The starting design is a 69-residue minibinder that lays its second helix across the strands of its target, a MoaF-like domain-containing protein from Chryseobacterium.

Target sequence: MNKNLLTLFLIVMASLVSNACTEKPKTEKKQEITNKTNNMVNIRNLIGSTYEWKYKEYTYHITLLSDSMVHWKLIKGDYPGATEETDTYVYSPLDQTKIFISWIEKSGLGISAVLDFETMNLYTHGSQNGSLYVNPGKIKKIK

Starting binder sequence: SRTYERPDGSPVDMSAFSLESQARTEELVEKQAAAPDGGGLTDAERRELALLVHALFLIIVRAVLARQQ

Predicted structure:
């Protein structure tokens, strides 16, 4: 795995922490959201909804079709490859307001993104052909 | 064998992501990169790589967020 890819990913994740009040939970057991689960972002509430993922030069519409399938479609910007696709995604809750989602596109582009529903910030790490792409952005519910 | 550090240089505990998983991730990344069109993985291999990459980055993301208190 490319060292520069992981280093840059860590830099992007560190930018995530600079925008929040800090508190370091320490736990010896498996992380599990044990507070009032009703306050947590829940993947089931996101399924069927379409969100805009807006970057500097590109805008996409992202729909979670199920607990494992995501549809993405390019809405704005010029891109030489596929403009939409349905892929298998993996998801994990991070905390009450953030989720982490990942997939690998047919072209080989890897996507890993933090969705922050408190700030509506998007922190995307993309990789393809040994090249690293870091795209901060914003999310917005469309439907 | 591979170590990962937070931006401040402190190490991330990677014990939950095994050496076997790291080796498999590198194998799949290399297979993908060797293909002429940059794809090169089957649907099943892309699912496997997504799971591996997600698990790796989840450890790192959680370590970064744990510094927020």
């Amino acid at each position: 795995m490319n060292k520069n890819l992981l280093t840059l990913f860590l830099i992007v994740m560190a930018s995530l922490v600079s925008n929040a009040c800090t508190e370091k939970p320490k736990t010896e057991k498996k992380q599990e959201i044990t507070n009032k689960t009703n306050n947590m972002v829940n993947i089931r509430n996101l399924i069927g909804s379409t969100y805009e993922w807006k970057y500097k030069e590109y805008t996409y519409h992202i729909t979670l079709l199920s607990d494992s399938m995501v549809h993405w479609k390019l809405i704005k910007g010029d891109y030489p490859g596929a403009t939409e696709e349905t892929d298998t995604y993996v998801y994990s809750p991070l905390d009450q307001t953030k989720i982490f989602i990942s997939w690998i596109e047919k072209s080989g582009l890897g996507i890993s993104a933090v969705l922050d529903f408190e700030t509506m910030n998007l922190y995307t790490h993309g990789s393809q052909n040994g090249s690293l792409y870091v795209n901060p952005g914003k999310i917005k519910k469309i439907k | 064998s591979r170590t990962y550090e937070r931006p401040d240089g402190s190490p991330v505990d990677m014990s939950a992501f095994s050496l076997e998983s790291q080796a498999r991730t590198e194998e799949l990344v290399e297979k993908q990169a060797a293909a002429p069109d940059g794809g090169g993985l089957t649907d099943a291999e892309r699912r496997e790589l997504a799971l591996l990459v997600h698990a790796l980055f989840l450890i790192i993301v959680r370590a970064v967020l744990a510094r927020q208190q």

Every structure and binding outcome here is a prediction, with no laboratory measurement behind it.

Along the binder's helix 2, Arg46 lies against target Ile104 and Lys106, Ala50 faces target Trp103, and His54 hydrogen-bonds to target Ser92 and Ser102. Farther along, binder Phe57, Leu58 and Val61 gather around target Phe100. Binder Tyr4, Pro7 and Gln32 add contacts from outside this helix. Each round is compared with the parent, the best design so far, and residues belong to the binder unless marked as the target's.

## Round 1: positions 46 and 56

Problem: What do Arg46Trp and Leu56Val, both in helix 2, do to the starting design?

Solution: The predicted effect is strongly negative. In the parent, Arg46 hydrogen-bonds to the backbone of target Ile104, while Leu56 only grazes target Leu6. The variant cannot be placed reliably. A rigid indole may be a poor substitute for arginine's long, flexible reach, but neither replacement is tested alone.

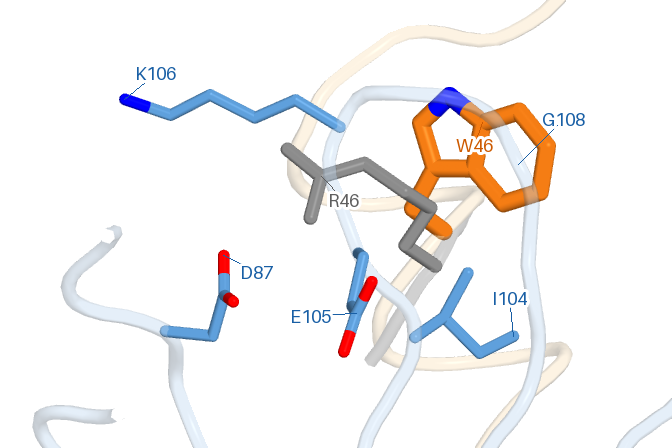
Arg46Trp near target Asp87, Ile104 and Lys106, with the old side chain gray, the new one orange and target residues blue. In every panel, a dashed line is a polar contact in that particular model; the discussion ignores those that don't recur across predictions.

## Round 2: positions 58 and 68

Problem: How do Leu58Phe and Gln68Arg, farther along helix 2, fare?

Solution: The variant is inferior by the score. Phe58 keeps leucine's contacts with target Ser92 and Phe100 and adds target Leu94. Residue 68 trades target Val17 for a hydrogen bond to the backbone of target Ala20. Meanwhile, Arg62 loses its hydrogen bond to the backbone of target Pro93, which may outweigh these additions.

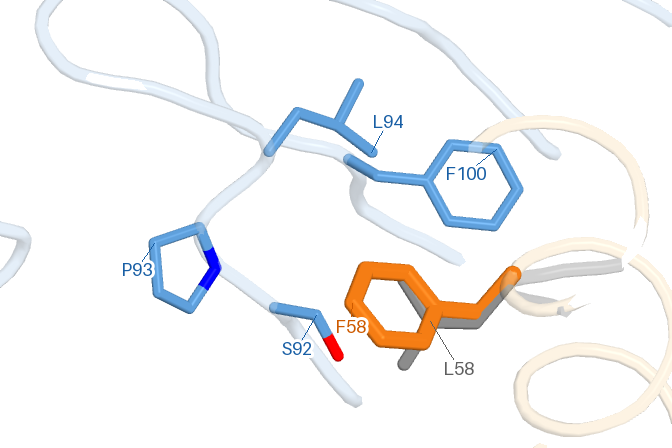
Leu58Phe beside target Ser92, Pro93, Leu94 and Phe100.

## Round 3: positions 54 and 68

Problem: What follows from introducing two serines, His54Ser and Gln68Ser?

Solution: The pair is predicted to be severely deleterious, and no dependable binding mode emerges. The parent's His54 nestles against target Val90, Tyr91, Phe100 and Ile101 while bonding to target Ser92 and Ser102. Serine is probably too short to do both jobs. Gln68 meets only target Val17, making it the less likely cause.

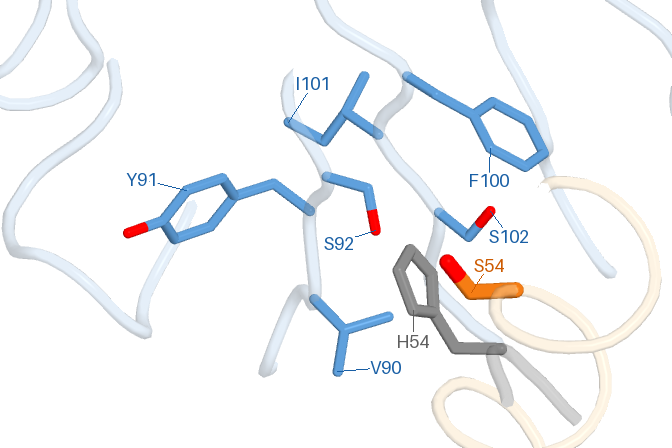
His54Ser among target Val90, Ser92, Phe100 and Ser102.

## Round 4: position 50

Problem: How does the design respond to Ala50Glu in helix 2?

Solution: By the score, it is far inferior. Alanine's methyl group rests on target Trp103, whereas the glutamate variant has no trustworthy placement. The site likely lacks room for a long side chain, and burying a charge is costly.

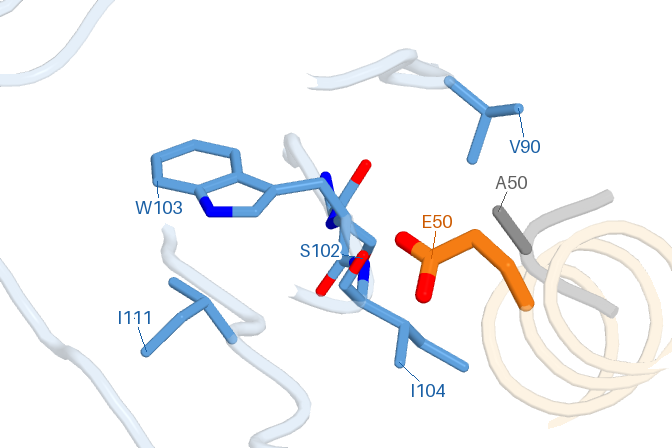
Ala50Glu near target Ser102, Trp103 and Ile104.

## Round 5: position 56

Problem: What happens when Leu56Arg puts a charge midway along helix 2?

Solution: The predicted effect is positive, and this variant becomes the parent. Leu56 hardly reaches target Leu6, and Arg56 has no lasting target partner, so contacts do not explain the gain. A polar side chain may simply suit a position at the margin of the interface.

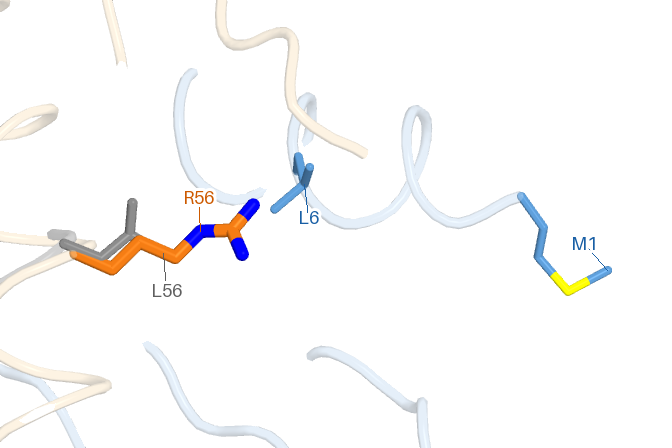
Leu56Arg with target Met1 and Leu6.

## Round 6: positions 51 and 68

Problem: Do Leu51Met and Gln68Val, both in helix 2, change the ranking?

Solution: They are predicted to be neutral and are not kept. Methionine covers target Val90 as leucine does. Val68 still touches target Val17 but loses glutamine's hydrogen bond to that residue's backbone and its contact with target Ala20. Possibly in compensation, Arg46 gains a salt bridge to target Asp87 and a hydrogen bond to the backbone of target Ile104.

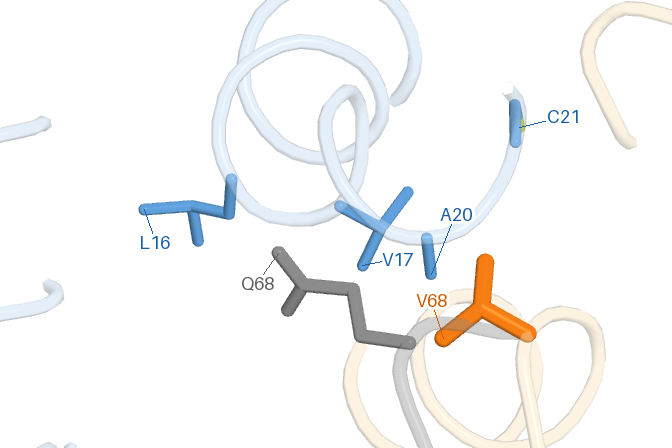
Gln68Val beside target Val17 and Ala20.

## Round 7: positions 4 and 46

Problem: What comes of pairing Tyr4Val in strand 1 with Arg46His?

Solution: The result is far inferior by the score. Val4 gives up tyrosine's contact with target Leu6. His46 only brushes target Ile104, where arginine lies along both it and target Lys106. The binder shifts, and Ala50 leaves target Trp103. Histidine's shorter reach is a plausible cause, though the pair cannot establish it.

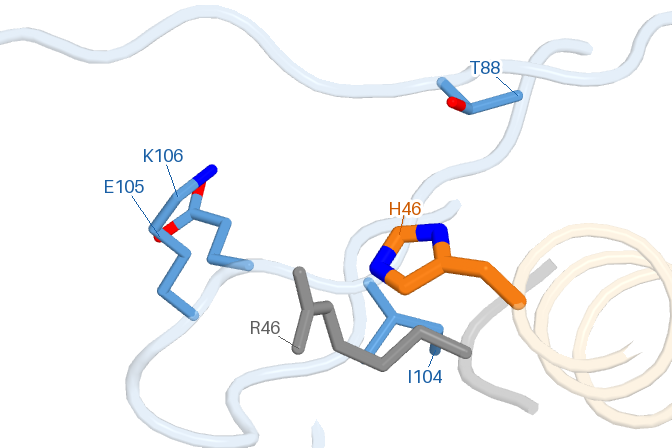
Arg46His near target Ile104, Glu105 and Lys106.

## Round 8: positions 61 and 68

Problem: How does the far end of helix 2 take the aromatic replacements Val61Tyr and Gln68Trp?

Solution: The predicted effect is negative. Tyr61 retains valine's contacts with target Met13, Phe100 and Val114 and hydrogen-bonds to target His125, but loses target Leu94. Trp68 leaves target Val17 and Ala20 and merely skims target Pro25. The added bulk may be what moves the binder, separating Phe57 from target His125.

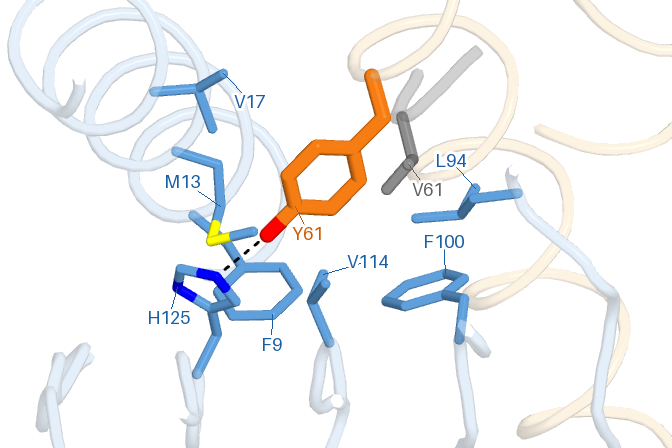
Val61Tyr among target Met13, Leu94, Phe100, Val114 and His125.

## Round 9: positions 47 and 57

Problem: What is the effect of Arg47Ala with Phe57Tyr, both in helix 2?

Solution: The combination is predicted to be beneficial, and both pass into the parent. Ala47 touches target Thr88 as arginine does, and Tyr57 keeps phenylalanine's aromatic neighbours, target Phe9, Phe100 and His125. Arg46 gains the salt bridge to target Asp87 and the backbone bond to target Ile104. Those also appear in round 6 without a net benefit, so the explanation is uncertain, and neither replacement can take sole credit.

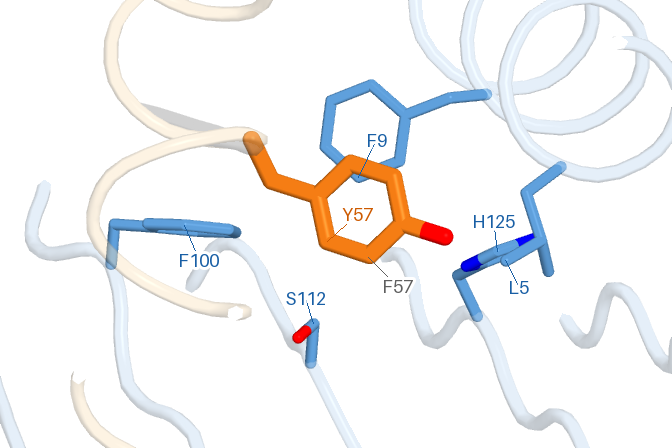
Phe57Tyr beside target Phe9, Phe100, Ser112 and His125.

## Round 10: position 58

Problem: What does exchanging a hydrocarbon side chain for a charged one, Leu58Lys, do?

Solution: The predicted effect is neutral, so leucine stays. With the binder somewhat repositioned, Lys58 still meets target Phe100 and turns leucine's contact with target Ser92 into a hydrogen bond. Lysine's carbon chain apparently stands in for leucine.

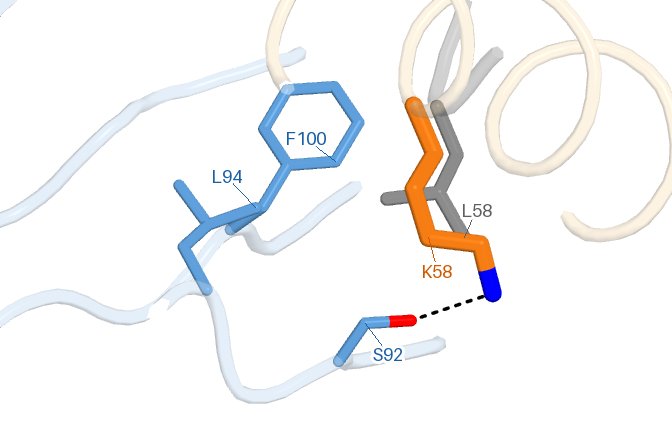
Leu58Lys near target Ser92, Leu94 and Phe100.

## Round 11: position 56

Problem: Does the charge-preserving replacement Arg56Lys matter?

Solution: By the score the two are about equal, and arginine remains. Arg56 just grazes target Met1, and Lys56 holds no persistent contact, which fits a position contributing little directly. The binder moves and Val64 loses target Met13 at no evident cost.

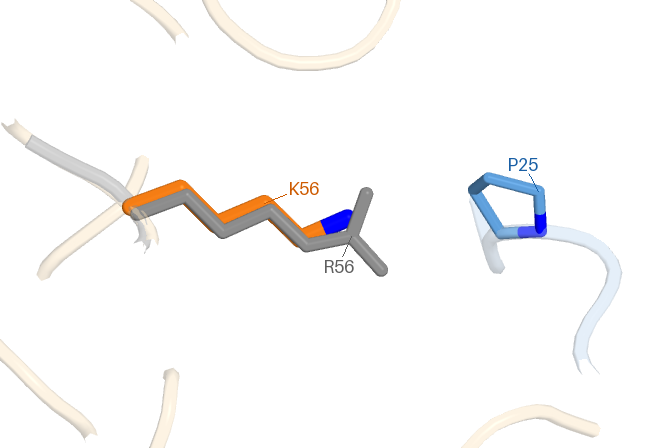
Arg56Lys with target Pro25, the old binder superimposed on the new pose.

## Round 12: positions 46 and 49

Problem: How do Arg46Met and Leu49Ile, early in helix 2, compare with the parent?

Solution: They are predicted to be strongly deleterious, leaving no credible docked arrangement. In the parent, both residues lean on target Ile104, and Arg46 also bonds to its backbone and pairs with target Asp87. Methionine offers length without charge or hydrogen-bond donors, a likely problem, although the branching of Ile49 could contribute.

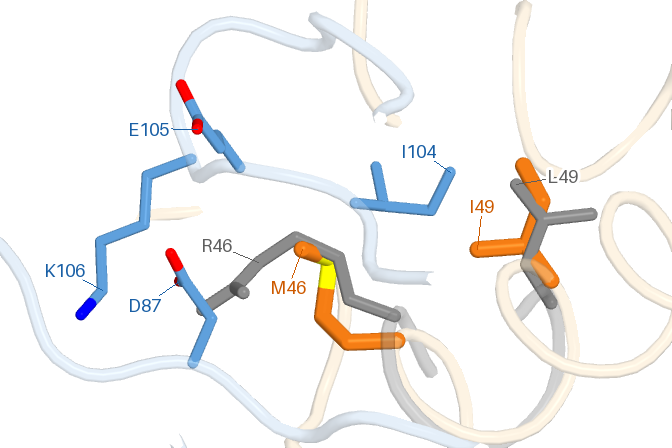
Arg46Met and Leu49Ile near target Asp87, Ile104 and Lys106.

## Round 13: positions 4 and 57

Problem: Where does a variant with Tyr4Ile and Tyr57Trp rank?

Solution: It is roughly level by the score, and the parent stands. Ile4 loses tyrosine's contact with target Leu6. Despite a shift of the binder, Trp57 keeps target Phe9, Phe100 and His125, suggesting that this site accepts aromatic rings of different sizes.

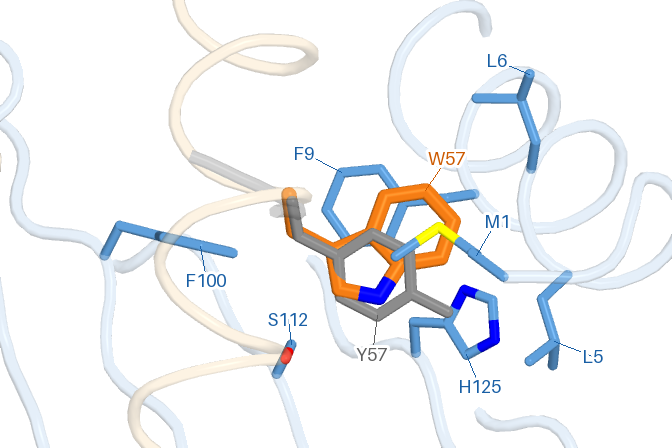
Tyr57Trp among target Phe9, Phe100 and His125.

## Round 14: positions 51 and 56

Problem: What happens when Leu51Met is combined with Arg56Tyr?

Solution: The pair is predicted to be neutral and is set aside. The binder shifts, but residue 51 again stays on target Val90. Tyr56 lacks even arginine's faint contact with target Met1, so a positive charge appears unnecessary here.

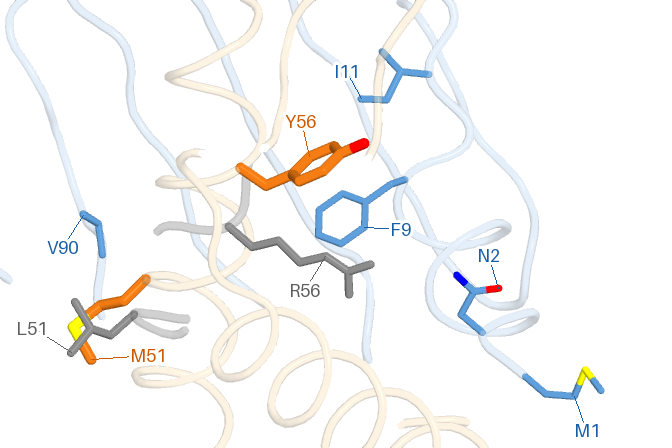
Leu51Met and Arg56Tyr with target Met1 and Val90.

## Round 15: position 50

Problem: What difference does the single added hydroxyl of Ala50Ser make?

Solution: Its predicted effect is negative. Ser50 keeps target Trp103 and also touches target Ile104, but the binder moves and Val64 parts from target Met13. Together with glutamate's larger penalty, this suggests a tight site that prefers a small, nonpolar residue.

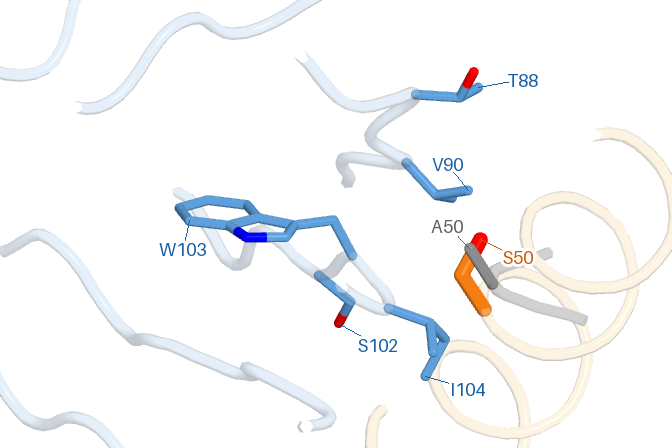
Ala50Ser beside target Ser102, Trp103 and Ile104.

## Round 16: positions 60 and 62

Problem: How do Ile60Tyr and the charge reversal Arg62Asp in helix 2 fare?

Solution: The variant is greatly inferior by the score. Tyr60 loses isoleucine's contact with target Leu6. Asp62, whose side chain cannot donate arginine's hydrogen bond to the backbone of target Pro93, only brushes target Leu94. The binder shifts, breaking the Arg46 salt bridge and contacts at Val64 and Gln68. Either replacement could be responsible.

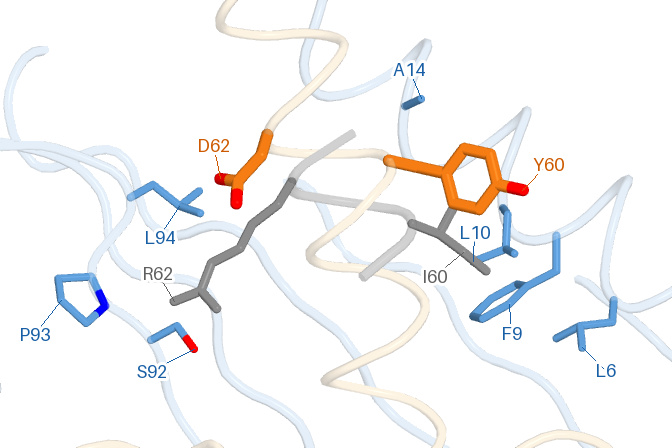
Ile60Tyr and Arg62Asp near target Leu6, Pro93 and Leu94.

## Round 17: positions 4 and 51

Problem: What does Tyr4Val do alongside Leu51Ile?

Solution: The predicted effect is neutral, and neither is retained. Ile51 takes over leucine's contact with target Val90, while the shifted binder loses target Leu6 at position 4 and target Met13 at Val64. Tolerance of Val4 here points to Arg46His as the main liability in round 7.

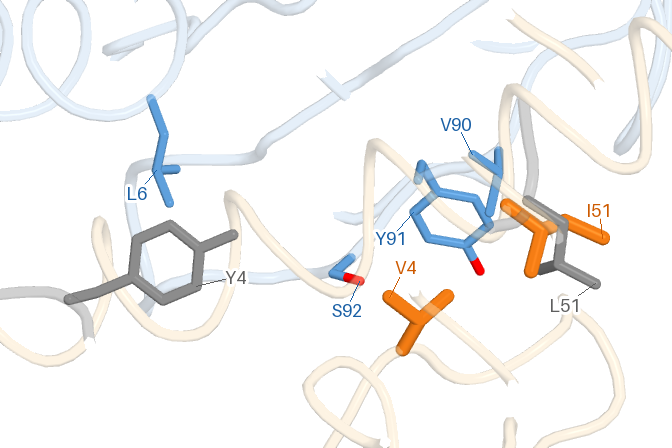
Leu51Ile and Tyr4Val with target Leu6 and Val90.

## Round 18: positions 4 and 6

Problem: What results from Tyr4Met and Arg6Leu, both in strand 1?

Solution: This variant is superior by the score and becomes the parent. Met4 drops tyrosine's contact with target Leu6, and residue 6 has no stable target partner before or after. The binder settles differently, with Gln68 leaving target Val17. These contacts do not account for the gain, which might arise within the binder's own fold.

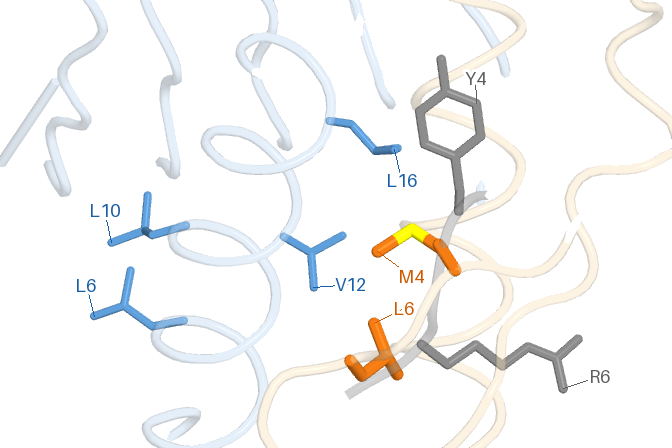
Tyr4Met and Arg6Leu with target Leu6, Leu10, Val12 and Leu16.

## Round 19: position 68

Problem: How does Gln68Thr, at the end of helix 2, perform alone?

Solution: It is predicted to be neutral, so glutamine stays. Gln68 only skims target Asn4 and Leu5, whereas Thr68 rests on target Val17. That contact seems to add little.

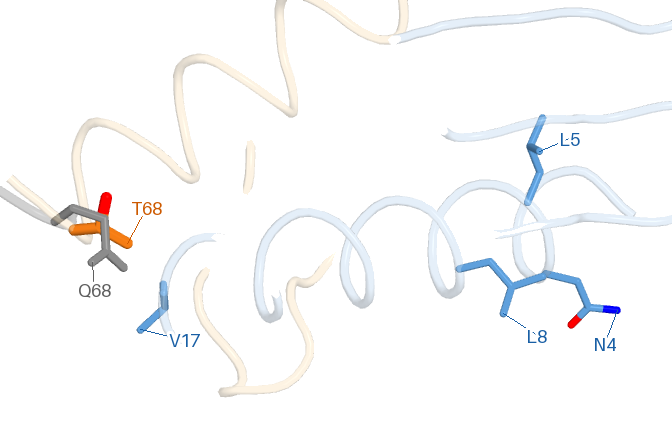
Gln68Thr near target Asn4, Leu5, Leu8 and Val17.

## The best design and what the target favors

The best design is the round 18 variant, far superior to the start by the score and with a confidently predicted interface. It carries Tyr4Met, Arg6Leu, Arg47Ala, Leu56Arg and Phe57Tyr.

Final binder sequence: SRTMELPDGSPVDMSAFSLESQARTEELVEKQAAAPDGGGLTDAERAELALLVHARYLIIVRAVLARQQ

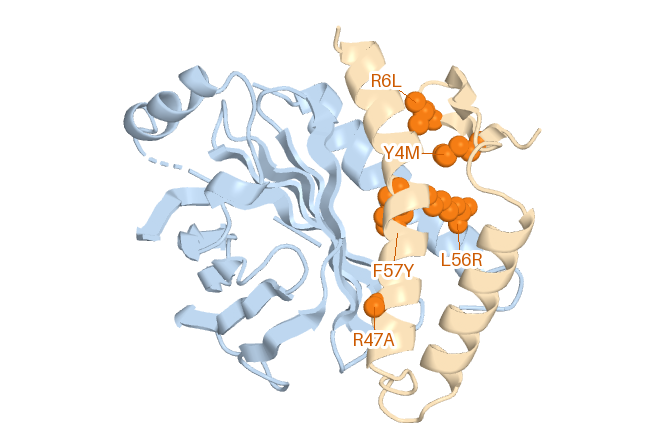
The whole final complex, with the target pale blue, the binder pale orange and side chains that differ from the start as orange spheres.

The predictions favor a helix anchored by Arg46, Ala50 and His54. Arginine supplies reach and charge toward target Asp87 and a hydrogen bond to the backbone of target Ile104. Alanine fits against target Trp103, and histidine combines ring packing with hydrogen bonds to target Ser92 and Ser102. Every variant altering these positions ranks lower, although only position 50 is tested alone.

Around target Phe100, the models favor an aromatic residue at 57, leucine or lysine at 58 and a compact valine at 61, with Ile60 and Arg62 retained nearby. Position 51 accepts leucine, isoleucine or methionine against target Val90, and alanine suffices at 47. At the margin, position 56 fares better with arginine than leucine and also accepts lysine or tyrosine. Position 4 needs no aromatic ring, and Met4 with Leu6 is favored as a pair.

Contacts with the target's N-terminal segment vary between models and are a weak basis for design. The predictions argue chiefly against bulk or polarity at 50, against removing Arg46 or His54, and against the paired changes that put large rings at 61 and 68 or tyrosine and aspartate at 60 and 62.